# Nanobody mutations against a Flavobacterium DUF4406 domain-containing protein

Target, the DUF4406 domain-containing protein: MNQTIYIAGKVTGELPEPTTDKFKKKQIELEGKGFDVVNPIEVVNNVNENWHTAMEMCLQALESCDAIFMVPCYVDSKGAKVELKRAKEMGIQIYYNLKEII

Starting nanobody, numbered sequentially along the chain: EVQLVESGGGVVQPGRSLRLSCAASGFTFSDHSMHWVRQAPGKGLEWIGNIWPDSEAFYNPSLKSLVTISRDDSTNTLYLQMNSLRAEDTAIYYCARPDVSEPKWRGIPDFYWGKGTLVTVSS

Computed backbone of the complex, before any changes:
Amino acid sequence: MNQTIYIAGKVTGELPEPTTDKFKKKQIELEGKGFDVVNPIEVVNNVNENWHTAMEMCLQALESCDAIFMVPCYVDSKGAKVELKRAKEMGIQIYYNLKEII
Amino acid sequence: EVQLVESGGGVVQPGRSLRLSCAASGFTFSDHSMHWVRQAPGKGLEWIGNIWPDSEAFYNPSLKSLVTISRDDSTNTLYLQMNSLRAEDTAIYYCARPDVSEPKWRGIPDFYWGKGTLVTVSS
């Protein structure tokens, strides 16, 4: 039974296509480490979605995860920081780089 | 105030290589994704690629084999290496940083733009 990991990083305020590519690449890397992956770009499939509604959907998806991976661009992301705070409240594993995953 | 200043443009012969630089100031360079975009005469903007804070770069598929984007966070400088230049690579080359100014979850952001540097590939 694989652990489930949420990818948190900057989505709002970035070009959609390179952002999709970055999150997909991270998903593949985490799957190679044995995780099932929750990718917020797949959680919110309406590119015109309201920010608050999208955040509610993402936080709900995070609630079912065993871990969260903070992509470095998170430092410039209000949404990813909200997700980080929620992950701390949940007491789940928080990773900041792939080397932390044994 | 965000400032982006491109340099390294000029007239080059076909088949040559050229490295463009973008000097950044007025923000924490290492925290932001950075982009290269070009505009050929009479055409729209063409996205070349970006580079993320972890130095991972992503490219327009049609240009992927011709260009390399890098960054030096210690000097706040973005680079574009272009190889095997062709006449169709003649364009104004811009560096750009995204600017978040919208309530939507995803979308094409506004950018802070440099003034551009002209590359002319000509015999």

All structures and binding effects described here are computed predictions, not measurements.

## S101E

Is S101E, in the binder's CDR3, enhancing, neutral or detrimental to affinity?

Result: Enhancing, by prediction, and this variant becomes the incumbent.

Neither the serine nor the longer, negatively charged glutamate holds a consistent contact with the target in this comparison, so the contacts do not explain the gain.

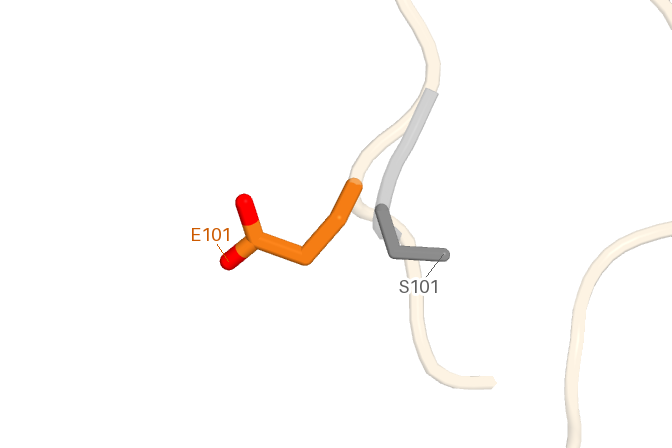
S101E, with the old side chain gray and the new one orange; target residues are blue in close-ups, but none is near enough to appear here. These views use one predicted model apiece and draw its polar contacts as dashes; the description keeps to bonds found in a majority of the models.

## K104H

Should the CDR3 mutation K104H go into the affinity-maturation round?

Result: No; it is predicted to undermine binding, so K104 stays.

The lysine only grazes target T12, N48 and E49. Histidine makes a hydrogen bond to the backbone of target N48, while binder H32 loses its bond to target D76. The ring may gain its bond at some cost to the overall fit.

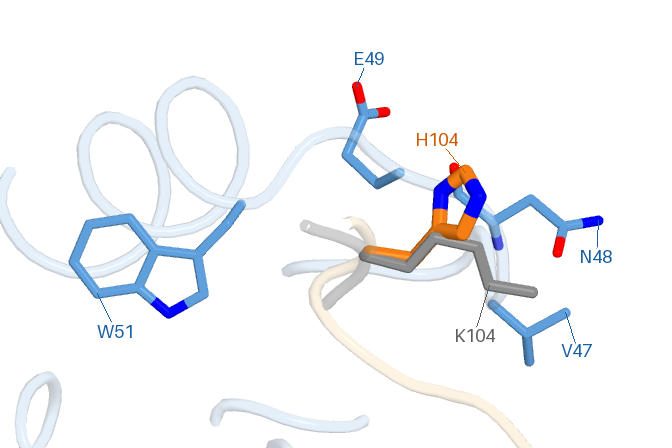
K104H beside target V47, N48, E49 and W51.

## I108R

Could I108R, also in CDR3, weaken the interaction with the target?

Result: Unlikely; predicted binding stays similar, and the incumbent keeps I108.

Isoleucine rests against target L15, whereas arginine lies against target P16 and forms a salt bridge with E17. Binder R106 also picks up target V47, and binder H32 loses its hydrogen bond to target D76. The gains and losses appear to cancel.

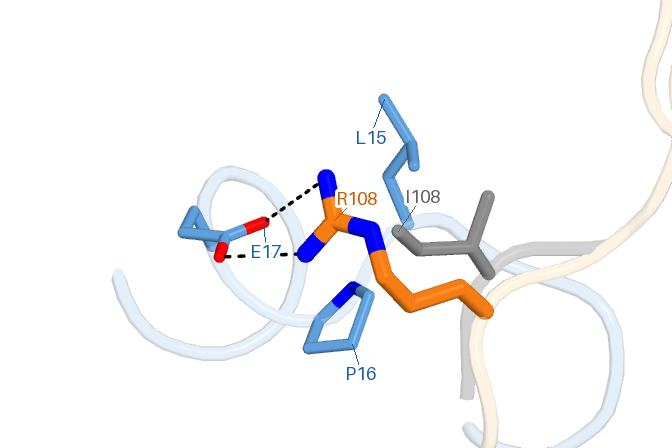
I108R with target L15, P16 and E17.

## H35R

Suppose H35R were present in CDR1. Would the nanobody become a poorer binder?

Result: Yes, a far poorer one in the prediction. H35 stays.

Histidine sits against the hydrophobic side chain of target L15. With arginine, the binder cannot be placed reliably on the target. A long, charged side chain probably fits badly where a compact ring meets a leucine.

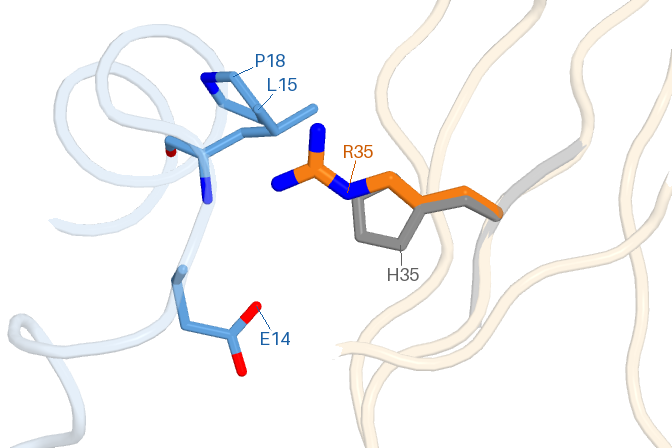
H35R, laid onto the incumbent's pose, with target E14, L15 and P18.

## G107F

How does G107F, in CDR3, affect affinity: is it enhancing, neutral or detrimental?

Result: Strongly detrimental to predicted affinity, so G107 is kept.

Glycine makes only glancing contact with target E14 and P16, and the phenylalanine variant has no dependable binding geometry. Glycine needs little room and allows backbone angles that other residues resist, and either property could matter here.

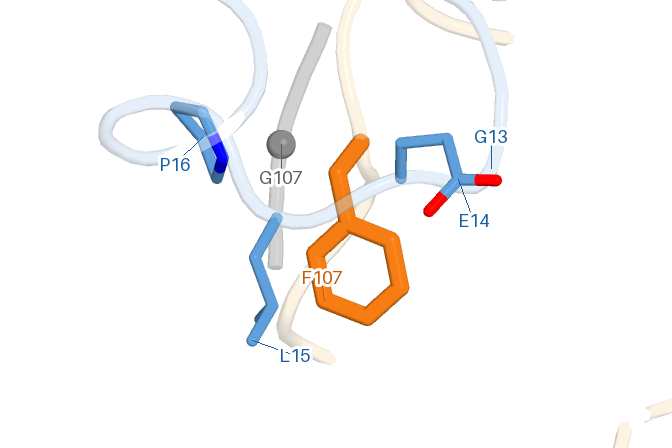
G107F alongside target G13, E14, L15 and P16.

## E102P

Does E102P, in CDR3, belong in the affinity-maturation round?

Result: Yes; it is predicted to boost binding, and it joins S101E in the incumbent.

The glutamate has no lasting contact with the target, while proline nestles against target T12. Proline also restricts the backbone, so together with the binder's neighboring P103 it may hold the loop in a shape suited to binding.

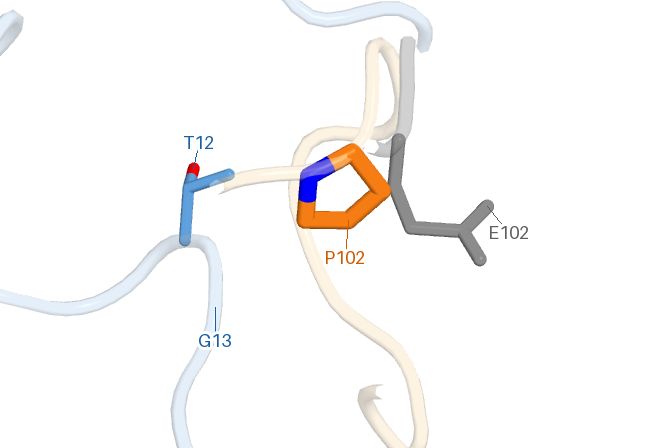
E102P next to target T12 and G13.

## D31F

Could the CDR1 mutation D31F weaken the interaction?

Result: Yes, it is predicted to weaken it. D31 stays.

Both aspartate and phenylalanine lean on target V75. A hydrophobic ring looks like a natural partner for valine, yet it finds no additional partner. Aspartate's small size or its charge may suit this spot better.

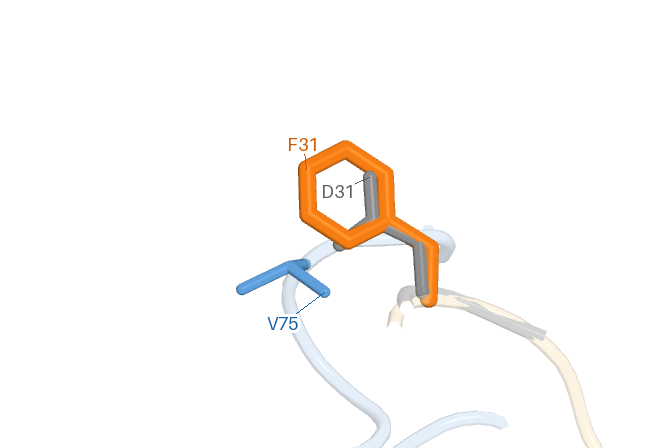
D31F beside target V75.

## E101L

Suppose CDR3 carried E101L. Would the nanobody bind more poorly?

Result: Yes, modelled binding is poorer, and the incumbent keeps E101.

In the incumbent, which now includes P102, binder E101 lies against target K10 and T12. Leucine keeps neither contact, and binder P102 loses touch with target T12 too. An acidic side chain plausibly suits the neighborhood of a lysine better than a hydrophobic one.

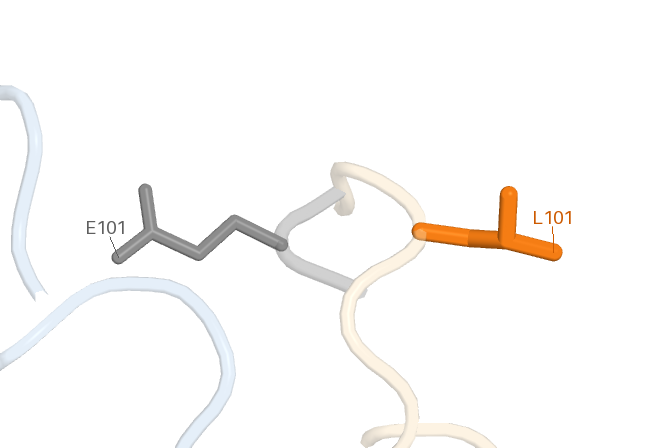
E101L, with the old binder laid onto the new pose and no target residue near enough to draw.

## F58K

Would you class F58K, in CDR2, as enhancing, neutral or detrimental?

Result: Detrimental, with a large predicted loss of affinity. F58 stays.

The phenylalanine ring lies across target D21 and K22. Lysine could in principle pair with that aspartate, but no trustworthy complex emerges. Losing the flat packing surface and putting a positive charge near target K22 may both contribute.

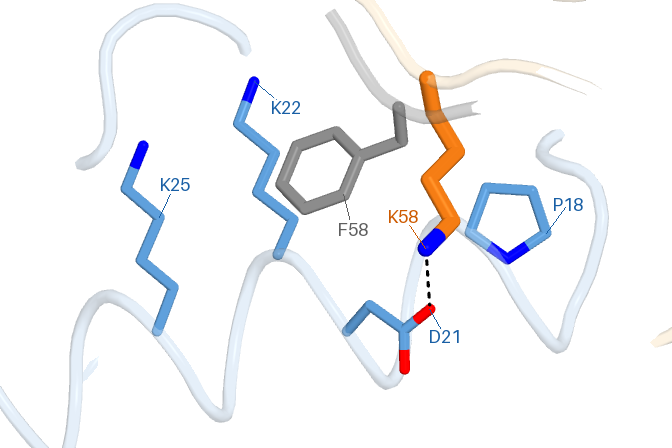
F58K with target P18, D21, K22 and K25.

## R106H

Should R106H, in CDR3, be taken into affinity maturation?

Result: No; it is expected to undermine binding severely, so R106 is kept.

Arginine lies along target V11, P16 and I41, and hydrogen-bonds to target T20 and the backbone of P16. Histidine still touches target V11 and P16 and adds T19 and V47, with a backbone-to-backbone bond to the latter, but arginine's hydrogen bonds are gone.

The neighbors shift too. Binder K104 meets target N48, and binder W105 gains contact with target I41 and a backbone-to-backbone bond with T12 while losing C58. Binder I108 leaves target L15. The new contacts apparently cannot replace arginine's reach and hydrogen bonding.

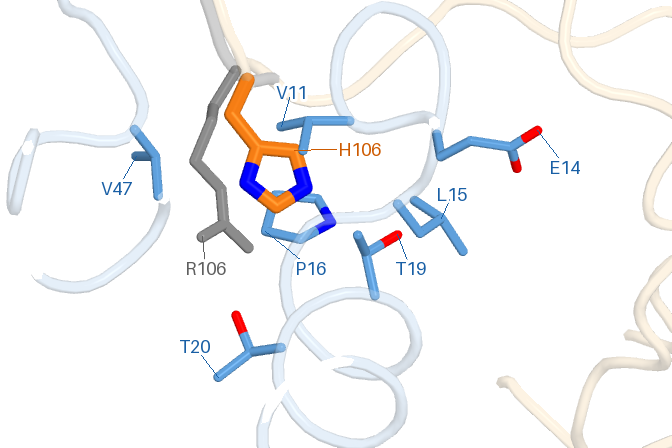
R106H among target V11, P16, T19, T20 and V47.

## W52F

Might W52F, in CDR2, loosen the nanobody's hold on the target?

Result: Yes, predicted binding is much weaker. W52 stays.

Tryptophan spans target E14, T19, K22 and C73. The smaller phenylalanine keeps E14 and K22 and adds P18, but loses T19 and C73. Binder E56 also gives up a salt bridge with target K22. This site seems to need the breadth of tryptophan's fused rings, beyond simply being aromatic.

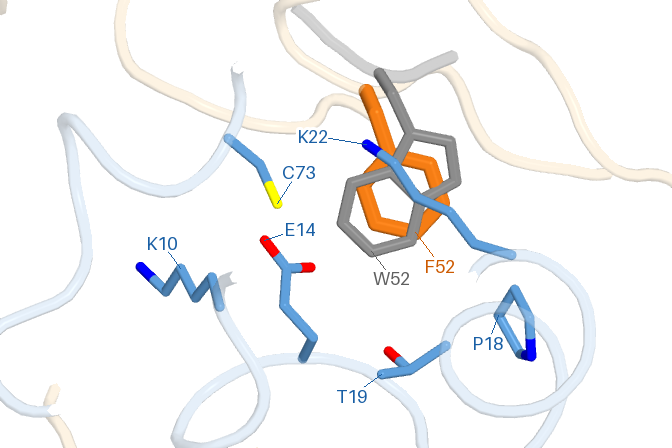
W52F among target E14, P18, T19, K22 and C73.

## D31Y

Suppose D31Y were present in CDR1. Would this be a poorer binder?

Result: Yes, a poorer one by prediction, and D31 is retained.

Tyrosine touches target V75 just as aspartate does, and its hydroxyl finds no hydrogen bond on the target. The unchanged contact leaves the loss unexplained, though it echoes the result with phenylalanine.

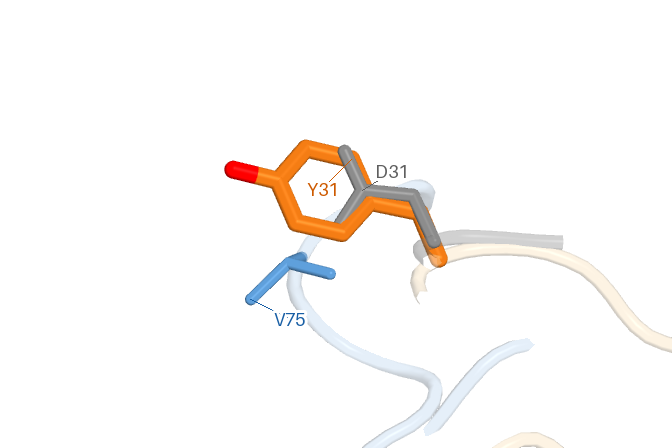
D31Y next to target V75.

## P102Y

Is the effect of P102Y, in CDR3, enhancing, neutral or detrimental?

Result: Highly detrimental to computed affinity. The incumbent keeps P102.

Proline sits against target T12, and with tyrosine the binder's placement becomes uncertain. The mutation frees the backbone and adds bulk. Since proline also outperforms glutamate here, a compact, constrained residue is probably what this part of the loop needs.

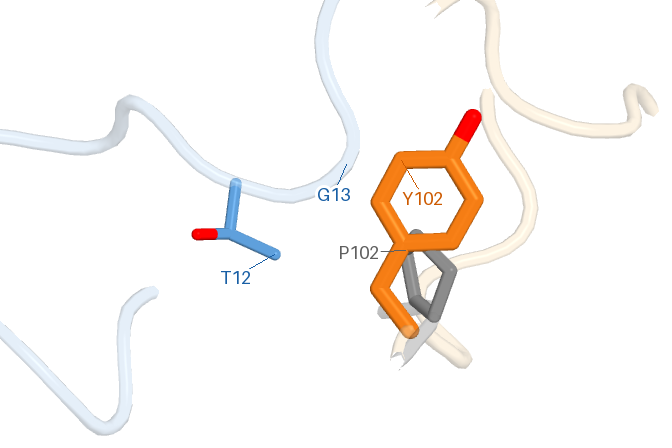
P102Y with target T12 and G13.

## K104R

Should the affinity-maturation round include K104R in CDR3?

Result: Optional; predicted binding seems unaffected, and the incumbent keeps K104.

Lysine and arginine both just brush target T12 and E49. Given the loss with histidine, this position may prefer a long, flexible, positive side chain without distinguishing much between these two.

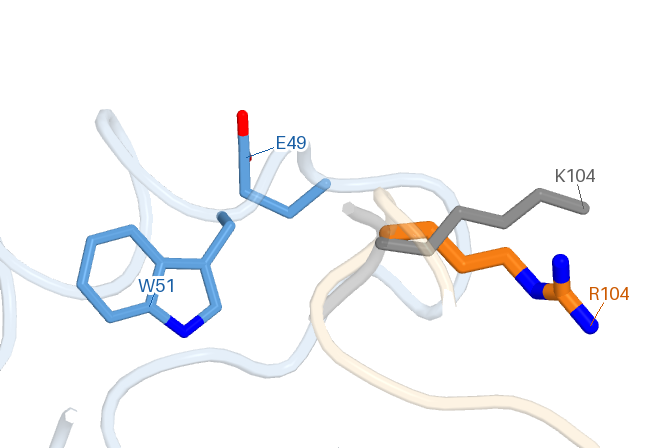
K104R near target E49 and W51.

## D54L

Could D54L, in CDR2, weaken the interaction with the target?

Result: Yes, it is predicted to weaken it greatly. D54 stays.

Aspartate forms a salt bridge with target K22 and touches P72. Leucine has a similar branched shape but no charge, and the variant settles into no convincing position on the target. Losing the charge pair is the likeliest cause.

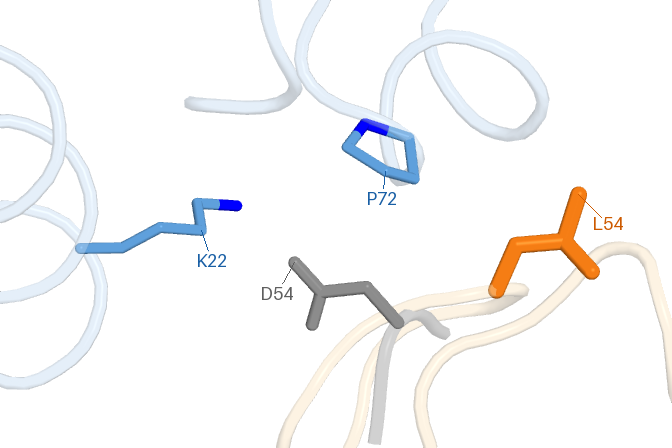
D54L beside target K22 and P72.

## S33T

Suppose CDR1 carried S33T. Would the nanobody become a poorer binder?

Result: No, a better one in the prediction. S33T joins S101E+E102P in the incumbent.

Threonine preserves serine's hydrogen bond to target E14 and, with its extra methyl group, also presses against that residue. Over in CDR3, binder E101 gains a salt bridge with target K10, along with packing against target K78 and a hydrogen bond to its backbone. The benefit may come from the snugger local fit, from these more distant contacts, or from both.

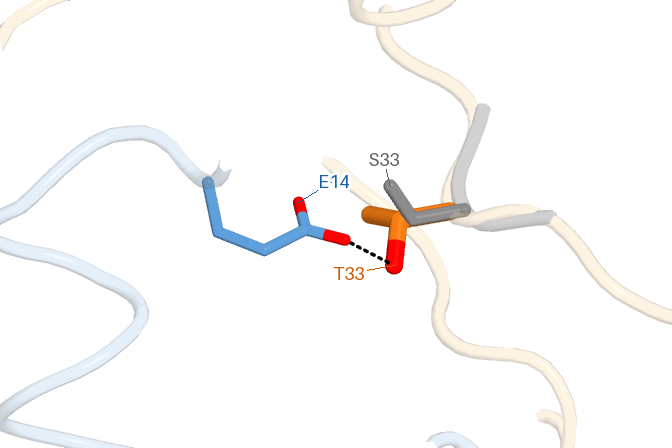
S33T with target E14.

## D31W

How would you classify D31W, in CDR1: enhancing, neutral or detrimental?

Result: Detrimental to predicted affinity, so the incumbent keeps D31.

Tryptophan meets target V75 as aspartate does, while binder E101 loses both its packing and its hydrogen bond with target K78. Phenylalanine, tyrosine and tryptophan all fall short here, which suggests that aromatic bulk is a poor trade for a small acidic side chain.

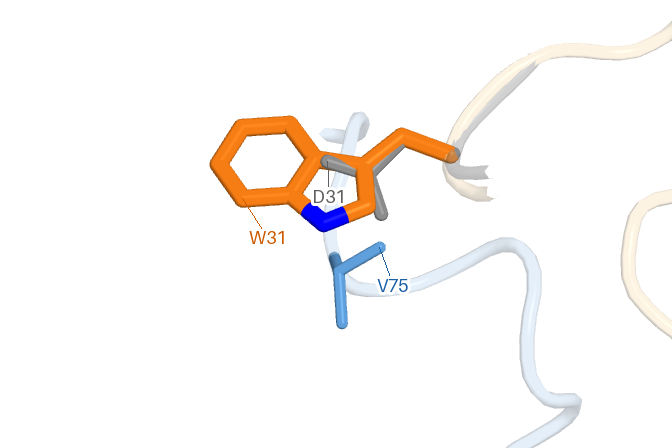
D31W alongside target V75.

## The resulting design

The best design carries S33T+S101E+E102P. It is predicted to bind far better than the starting nanobody, and its interface is modelled with confidence.

Final sequence: EVQLVESGGGVVQPGRSLRLSCAASGFTFSDHTMHWVRQAPGKGLEWIGNIWPDSEAFYNPSLKSLVTISRDDSTNTLYLQMNSLRAEDTAIYYCARPDVEPPKWRGIPDFYWGKGTLVTVSS

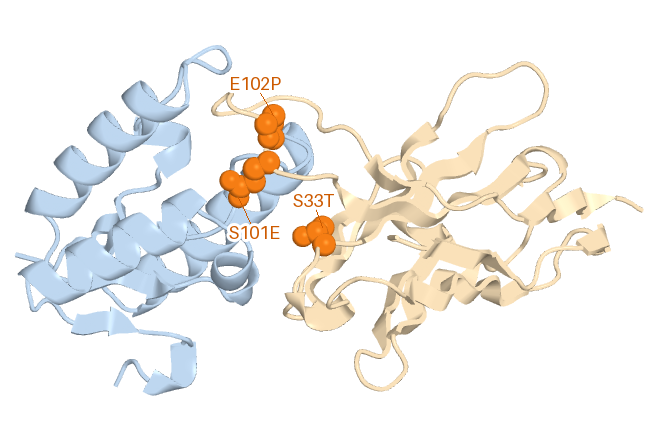
The whole final complex, with the target pale blue, the binder pale orange and the side chains changed by S33T+S101E+E102P as orange spheres.

## What this target wants from a binder

In CDR2, the predictions favor aromatic and acidic side chains gathered around target K22. Binder W52 and F58 supply broad packing surfaces, and D54 supplies the opposite charge. Binder E56 also pairs with target K22 and K25, although no variant tests it.

In CDR3, they favor glutamate at 101 near target K10 and K78, proline at 102 against target T12, arginine at 106 to hydrogen-bond with target P16 and T20, and glycine at 107. Binder W105, also untested, covers a largely hydrophobic patch that includes target V11, P40, V44 and A54. Binder positions 104 and 108 accept arginine without a clear gain.

In CDR1, they favor modest side chains: aspartate at 31 beside target V75, threonine at 33 to bond with and pack against target E14, and histidine at 35 against target L15.

The largest predicted penalties come from shrinking binder W52, replacing R106 with histidine or D54 with leucine, placing long positive side chains at 35 or 58, and putting aromatic rings at 102 or 107. Aromatics at 31, leucine at 101 and histidine at 104 cost less, but the predictions disfavor them too.